A methionine ringed by acidic side chains marked this site on the target, a SiaC family regulatory phosphoprotein domain-containing protein from Cytophagales.

The target sequence was: MEDLTIAGSRDIYFSPSVNLKAATGVCSISGESYLEEPYEFYKKIATWFTDYIKQGGKSIVLDLKLSYFNTSSSRAILETLRVLKDIHHSGNEVIINWYYPNPDDDEILMEGEDFQEECGIPINMIEYELQDSES

The starting minibinder, 68 residues long, was: SLEYWWDLGDRLLQRLKALGLSPEQRKVILQTFDAEKRASRQREFDAREERLARTGTGHRAKRAARRQ

Backbone model:
């Protein structure tokens, strides 16, 4: 089982960085997701999760740290989380960590809470401090 | 609902492609659509938080308590 590593891209469309590690099941998606048709991008990620389990993986920890995502990405992200919910209900450990910034971005927290409600699996809402680099 | 905005966004994108708009032109229009969705979602969130504030159980109430 190979890792899935995708470097983020920032041109007319923004794609997040992806690191899915087969040795540990410790996975991350971070950055910005602004894609017109994100389903192929996120389908790779969902397929990796199902293949990981099929090849003997028992535990997935997914860190989601998205500073921005558009409406089409929102749908693709939820569909990916529903794959993880199905994996969990099949008897595997799944931990989903949703990172949202402080100071105040109710939008990211609000979207994370919506995802938890719609996907039907607990999601840990984790506050982080926005990087203060302007000083 | 989230499904409403997702379906509407998909239909909008397909129409913009059928009109032959460039990726740059489509992005401008889709950003406006995303802003409308965000405004609608923010209104729903604000109303929910206002109701929950009466019982101290909303996110904003919990955040305010942490700052005290």
């Amino acid at each position: 089982m190979e890792d899935l590593t995708i470097a983020g891209s920032r041109d007319i469309y923004f794609s997040p960085s992806v690191n899915l590690k087969a040795a540990t099941g410790v996975c991350s998606i971070s950055g910005e997701s602004y894609l017109e048709e994100p389903y192929e991008f996120y389908k790779k990620i969902a397929t990796w999760f199902t293949d990981y389990i099929k090849q003997g993986g028992k535990s997935i920890v997914l860190d989601l740290k998205l500073s921005y995502f558009n409406t089409s990405s929102s749908r693709a992200i939820l569909e990916t989380l529903r794959v993880l919910k199905d994996i969990h209900h099949s008897g595997n450990e799944v931990i989903i960590n949703w990172y949202y910034p402080n100071p105040d971005d109710d939008e990211i927290l609000m979207e994370g809470e919506d995802f938890q409600e719609e996907c039907g699996i607990p999601i840990n809402m984790i506050e982080y401090e926005l990087q203060d680099s302007e000083s | 609902s989230l499904e409403y905005w997702w379906d509407l966004g998909d239909r909008l994108l397909q129409r913009l492609k059928a009109l032959g708009l460039s990726p740059e032109q489509r992005k401008v229009i889709l950003q406006t659509f995303d802003a409308e969705k965000r405004a609608s979602r923010q209104r729903e969130f604000d109303a929910r938080e206002e109701r929950l504030a009466r019982t101290g159980t909303g996110h904003r109430a919990k955040r305010a308590a942490r700052r005290q």

The binder's second helix ran past that methionine, target Met110, while its first lay against target Ser74, Arg75 and Leu78, and its third offered arginines to acidic residues. All structures and binding outcomes here were computed, and none was measured. Each variant was made from the best design so far, the incumbent, and compared with it.

Q42R replaced a second-helix glutamine that only grazed target Asp106. The variant was predicted to bind about as well as the incumbent, which stayed. Arg42 formed salt bridges with target Asp105 and Asp106, but binder Arg48 lost its bridge to target Glu113, so gain and loss may have cancelled.

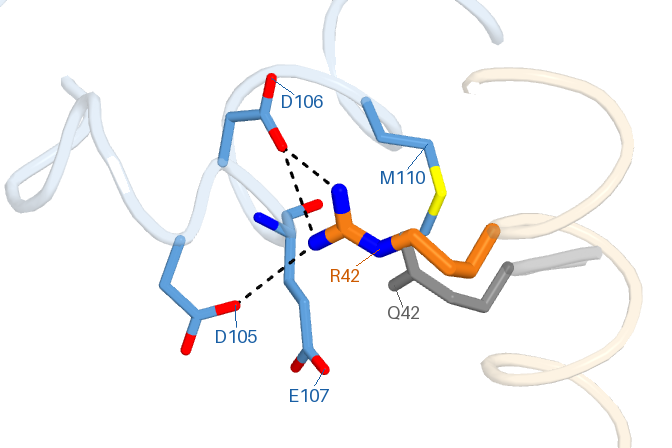
Q42R is shown with the old side chain in gray, the new in orange, and target Asp105, Asp106, Glu107 and Met110 in blue. The close-ups each come from a single predicted structure, whose polar contacts are dashed; only those that persist from model to model count as bonds in the text.

R66Y exchanged a third-helix arginine that paired with target Glu127. The change left predicted affinity essentially unaltered and was not kept. Tyr66 found no lasting contact, suggesting that this salt bridge near the binder's end contributed little.

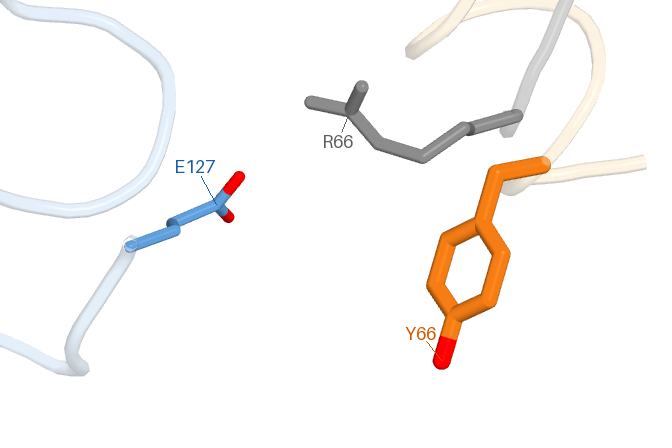
R66Y is shown beside target Glu127.

L30I altered a second-helix leucine resting against target Glu36. Computed affinity stood level with that of the incumbent, so leucine remained. Isoleucine, which branches closer to the backbone, only brushed target Tyr34 and Glu36. Close packing here seemed to matter little.

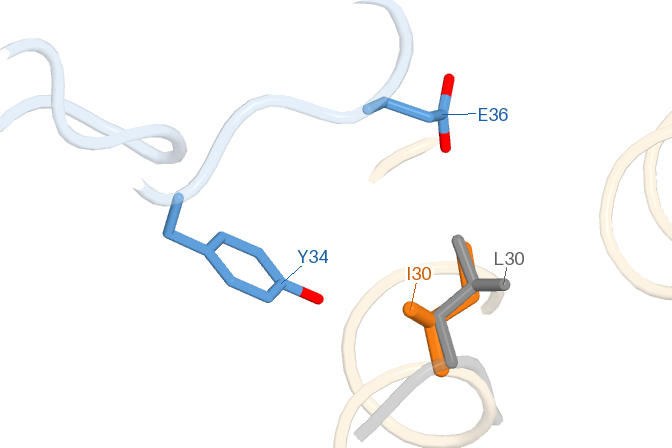
L30I is shown with target Tyr34 and Glu36.

R41Y and R48F put aromatic rings in place of two second-helix arginines. Arg41 had lain against target Met110 and paired with Asp114, while Arg48 had paired with target Glu113. The variant was expected to bind far less avidly and was dropped. No reliable arrangement of the complex emerged. Removing two positive charges facing an acidic helix was a plausible cause, though their shares could not be separated.

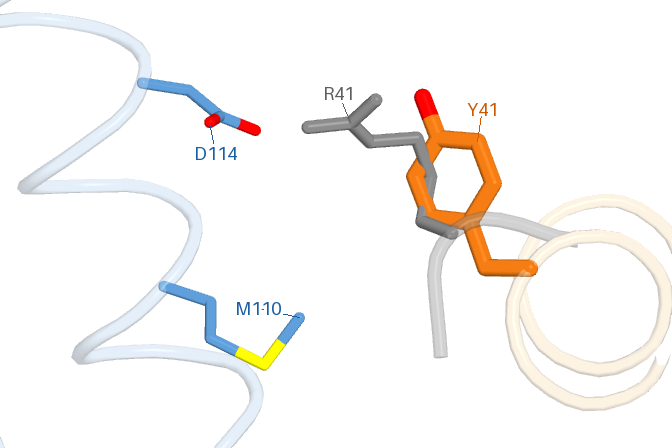
R41Y is shown with target Met110 and Asp114.

P23E and Q42M changed two lightly engaged second-helix residues: Pro23 had brushed target Ile12 and Tyr13, and Gln42 target Asp106. Together they greatly increased predicted affinity, and the variant became the incumbent. Glu23 settled against target Tyr13, and Met42 against Asp106, Glu107 and Met110. Binder Leu2 and His59 also reached target Glu118 and Met125, respectively, while binder Trp6 and Lys27 lost packing against target Thr71 and Ile12. Methionine's flexible, nonpolar chain probably suited Met110 and the carbon stems of the acidic residues, but either change could have supplied the gain.

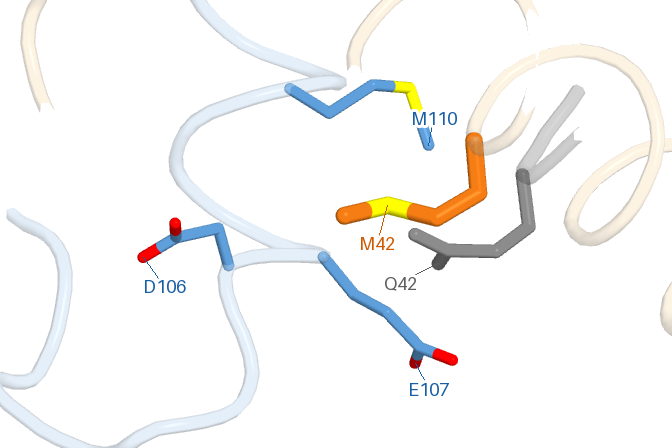
Q42M is shown with target Asp106, Glu107 and Met110.

F33K and K37Q, midway along the second helix, replaced a phenylalanine touching target Thr71 and a lysine paired with target Glu111. Modelled affinity fell far below that of the incumbent, and neither was kept. The binder could not be placed with confidence. Lysine at position 33 may have put a charge where it was poorly accommodated, and neutral Gln37 could not have preserved the salt bridge.

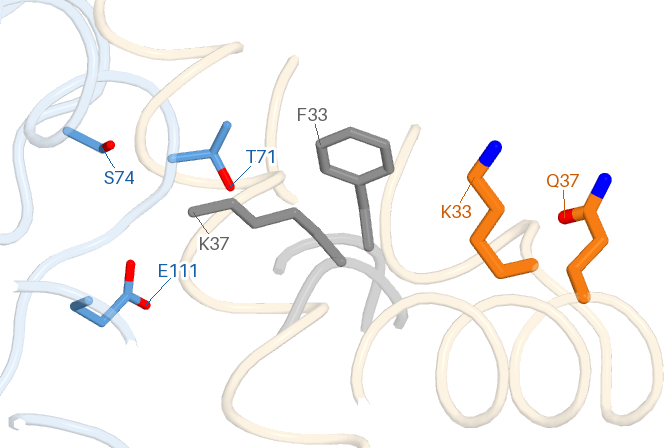
K37Q and F33K are laid onto the earlier design's pose, with target Thr71, Ser74 and Glu111.

E24L and R38M removed two second-helix charges. Glu24 had touched target Ile12, and Arg38 had both lain against and paired with target Glu107. The variant was predicted to bind less avidly and was set aside. Leu24 made no stable contact, whereas Met38 nestled among target Glu107, Met110 and Glu111. The broader packing perhaps failed to repay the lost salt bridge, although position 24 could also have contributed.

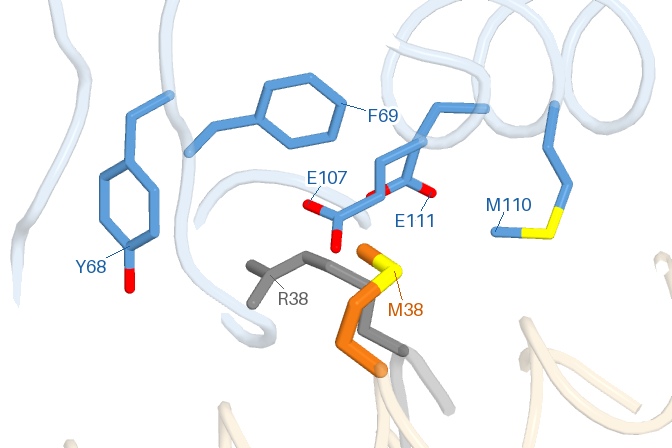
R38M is shown with target Tyr68, Phe69, Glu107, Met110 and Glu111.

T32E changed a second-helix threonine that had no consistent contact with the target. It made no appreciable difference to computed affinity and was not adopted. Glu32 was equally unengaged, which probably explained why an extra negative charge was tolerated by so acidic a partner.

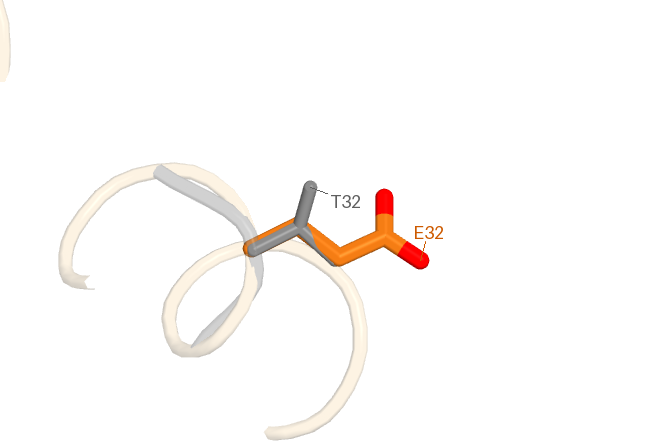
T32E is shown with no target residue close enough to draw.

E24R and F33V altered the second-helix residues resting on target Ile12 and Thr71, respectively. Predicted affinity stood about level with that of the incumbent, which was retained. Arg24 and Val33 only skimmed those partners, so neither contact appeared essential. This hinted that the earlier paired losses owed more to R38M, and to K37Q or the introduced Lys33.

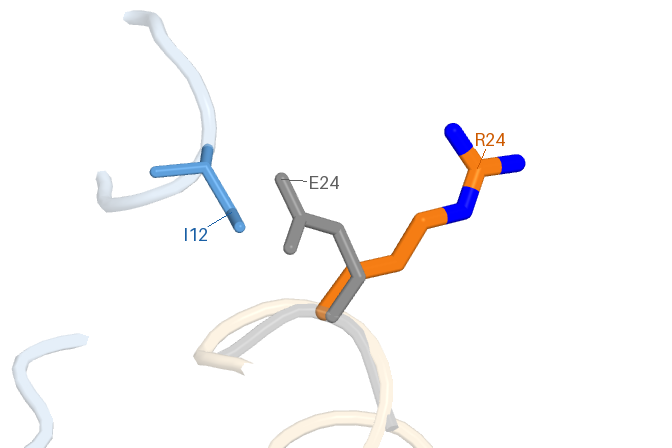
E24R is shown beside target Ile12.

K27F and D34Y replaced two polar second-helix residues. Lys27 had hydrogen-bonded to the backbone of target Ile12 and leaned on target Tyr34. Binder Asp34 had touched target Asn70 and hydrogen-bonded to both the backbone and side chain of Thr71. The variant was expected to bind far less avidly and was discarded. Its placement was uncertain, but lost hydrogen bonds or crowding by either ring could have been responsible.

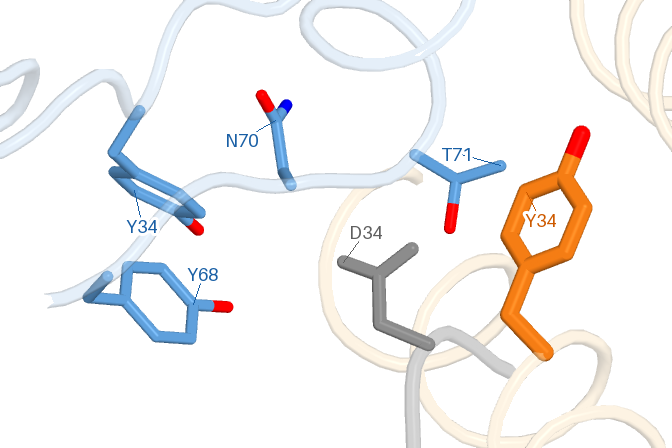
D34Y is shown with target Tyr34, Tyr68, Asn70 and Thr71.

R41L changed only the arginine that lay on target Met110 and paired with Asp114. It sharply decreased predicted affinity and was rejected. No dependable model of the complex resulted. Leucine is nonpolar but has neither arginine's reach nor its charge, so this result, like the one involving Tyr41, suggested a need for the salt bridge.

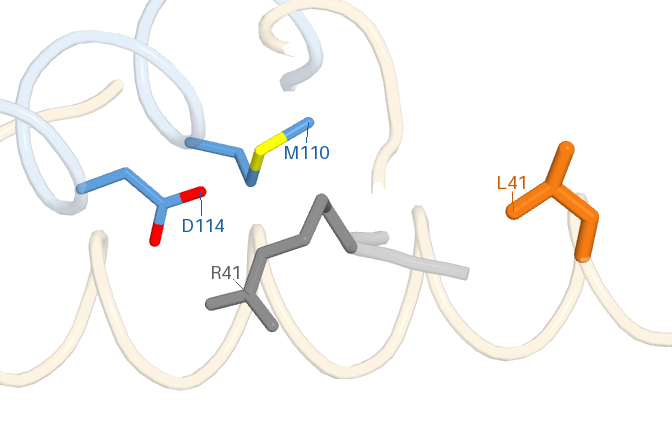
R41L is laid onto the earlier design's pose, with target Met110 and Asp114.

R67E reversed the charge of a third-helix residue that hydrogen-bonded to target Asn102. Computed affinity stayed level with that of the incumbent, and arginine remained. Glu67 held no lasting contact. A bond so near the end of a helix, where fraying is common, was probably worth little.

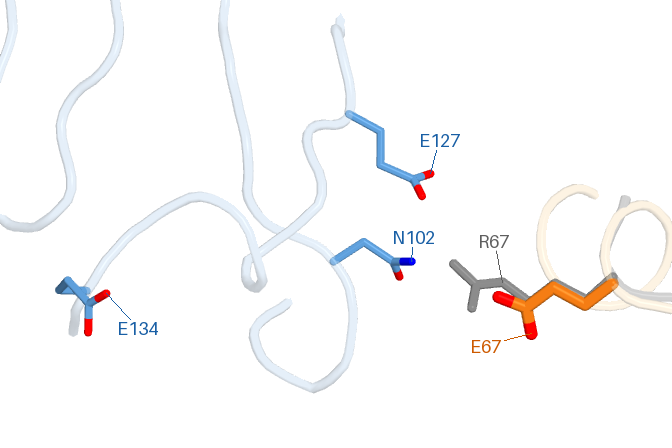
R67E is shown with target Asn102, Glu127 and Glu134.

W6Y exchanged the first-helix tryptophan lying against target Ser74, Arg75 and Leu78. The variant was predicted to bind far more avidly and became the incumbent. Tyr6 kept those contacts, added target Thr71, and hydrogen-bonded to both the backbone and side chain of Ser74. Binder Glu3 also gained a salt bridge to target Arg82. The smaller, hydroxyl-tipped ring apparently fitted this target helix better, combining packing with polar bonds.

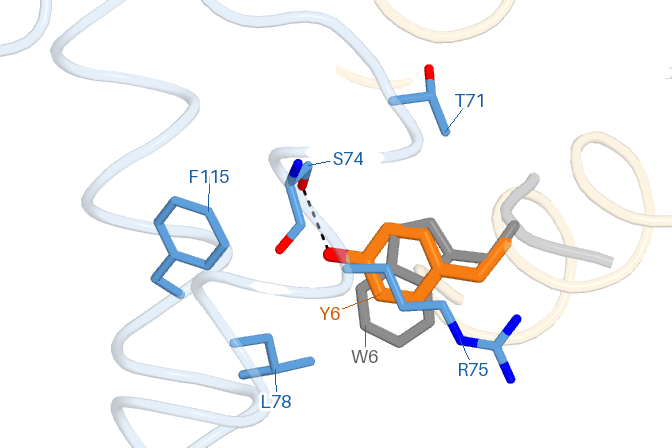
W6Y is shown with target Thr71, Ser74, Arg75, Leu78 and Phe115.

R38K and R67I replaced the arginine paired with target Glu107 and a third-helix arginine that by then had no stable partner. They left modelled affinity much the same and were not carried forward. Lys38 preserved both packing and salt bridge, Ile67 stayed unengaged, and binder Arg26 lost its packing against target Glu36. Either long, positive side chain seemed adequate at position 38.

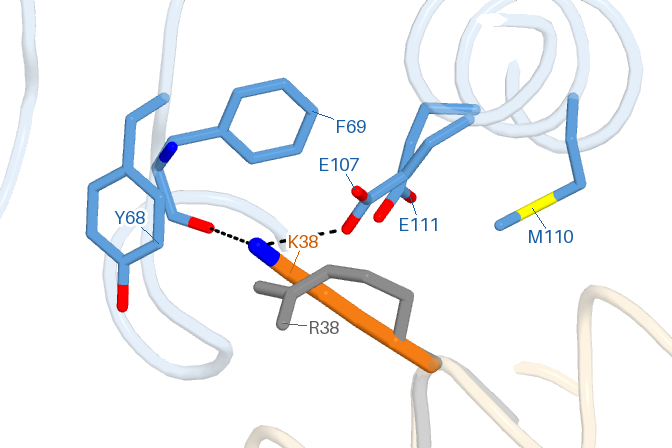
R38K is shown with target Tyr68, Phe69, Glu107, Met110 and Glu111.

M42N put a short amide in place of the methionine spanning target Asp106, Glu107 and Met110. Predicted affinity stood far below that of the incumbent, so methionine stayed. Asn42 made only a hydrogen bond to Glu107, and binder Phe45 and His59 lost contact with target Leu109 and Met125, respectively. This isolated the value of Met42, whose nonpolar packing apparently offered more than the polar contacts of asparagine or arginine.

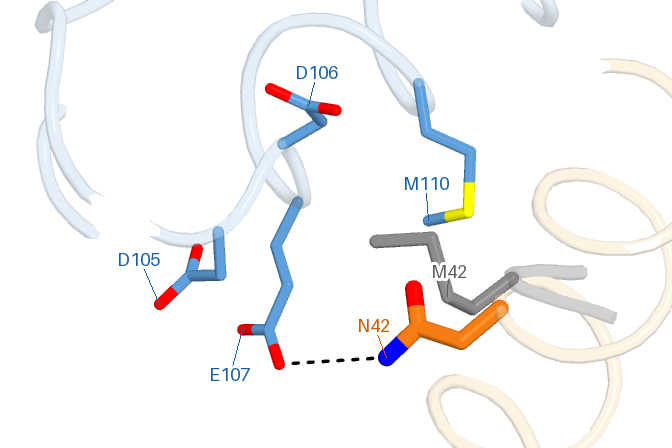
M42N is shown with target Asp105, Asp106, Glu107 and Met110.

D34N neutralized the binder aspartate that touched target Asn70 and hydrogen-bonded to Thr71. The variant was expected to bind much as the incumbent did and was not adopted. Asn34 reproduced those contacts, suggesting that compact shape and hydrogen bonding mattered here more than charge.

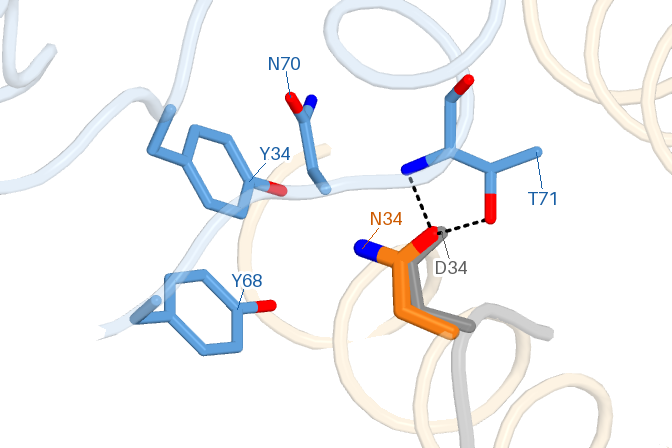
D34N is shown with target Tyr34, Tyr68, Asn70 and Thr71.

R38L replaced the arginine that lay along target Glu107 and paired with it. The change greatly decreased computed affinity and was dropped. The complex could not be modelled reliably. With lysine tolerated and the methionine-containing variant disfavored, positive charge was the likeliest requirement at position 38.

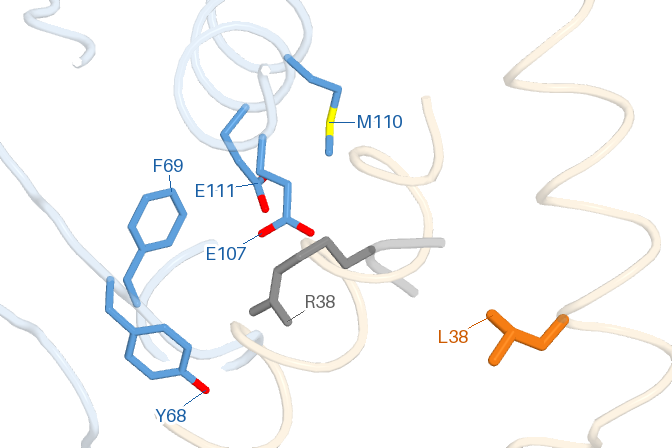
R38L is laid onto the earlier design's pose, with target Tyr68, Phe69, Glu107, Met110 and Glu111.

Y6F and F45R altered the tyrosine bonded to target Ser74 and a second-helix phenylalanine covering target Asp106, Leu109 and Met110. Predicted affinity fell far below that of the incumbent, and both were rejected. Phe6 lost the hydrogen bonds and the contact with target Leu78, while Arg45 touched only Met110. Binder Arg38 also parted from target Glu107, and binder His59 no longer packed against target Glu113. The missing hydroxyl, the missing ring at position 45, or both could have explained the loss.

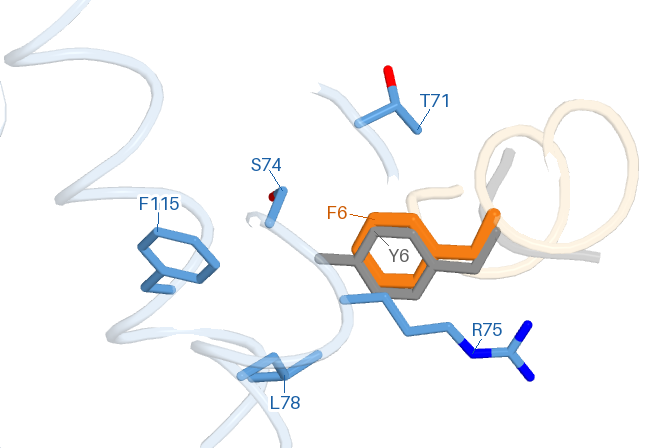
Y6F is shown with target Thr71, Ser74, Arg75, Leu78 and Phe115.

The best design overall carried W6Y, P23E and Q42M. It was predicted to bind far better than the starting design, through a confidently modelled interface.

Its sequence was: SLEYWYDLGDRLLQRLKALGLSEEQRKVILQTFDAEKRASRMREFDAREERLARTGTGHRAKRAARRQ

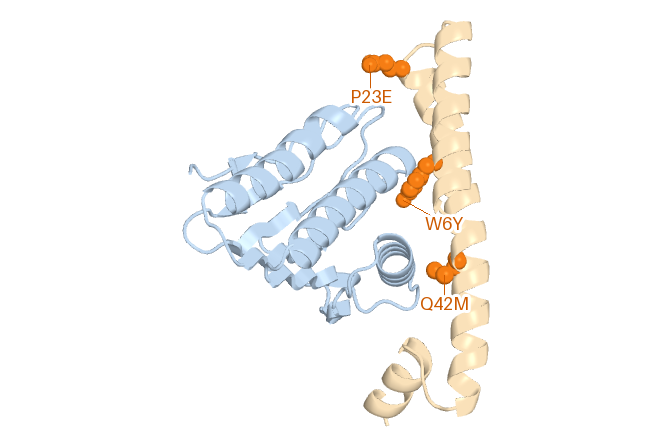
The final complex is shown with the target in pale blue, the binder in pale orange, and side chains that differ from the start as orange spheres.

Taken together, the predictions favored a binder that met target Met110 with nonpolar packing and the surrounding acids with positive charge. That meant methionine at binder position 42, arginine at 41 for target Asp114, and arginine or lysine at 38 for target Glu107. Elsewhere they favored tyrosine at binder position 6 to bond with target Ser74, and a compact aspartate or asparagine at 34 for target Thr71. Binder Glu23, Lys27, Lys37 and Phe45 also looked worth retaining, though the evidence came only from paired changes.

Binder positions 24, 30, 32, 66 and 67 each tolerated substitution, and position 33 accepted valine. The predictions argued against uncharged residues at 38 or 41 and a short polar residue at 42. Less directly, they also discouraged bulky rings at 27 and 34 and removal of the hydroxyl at 6.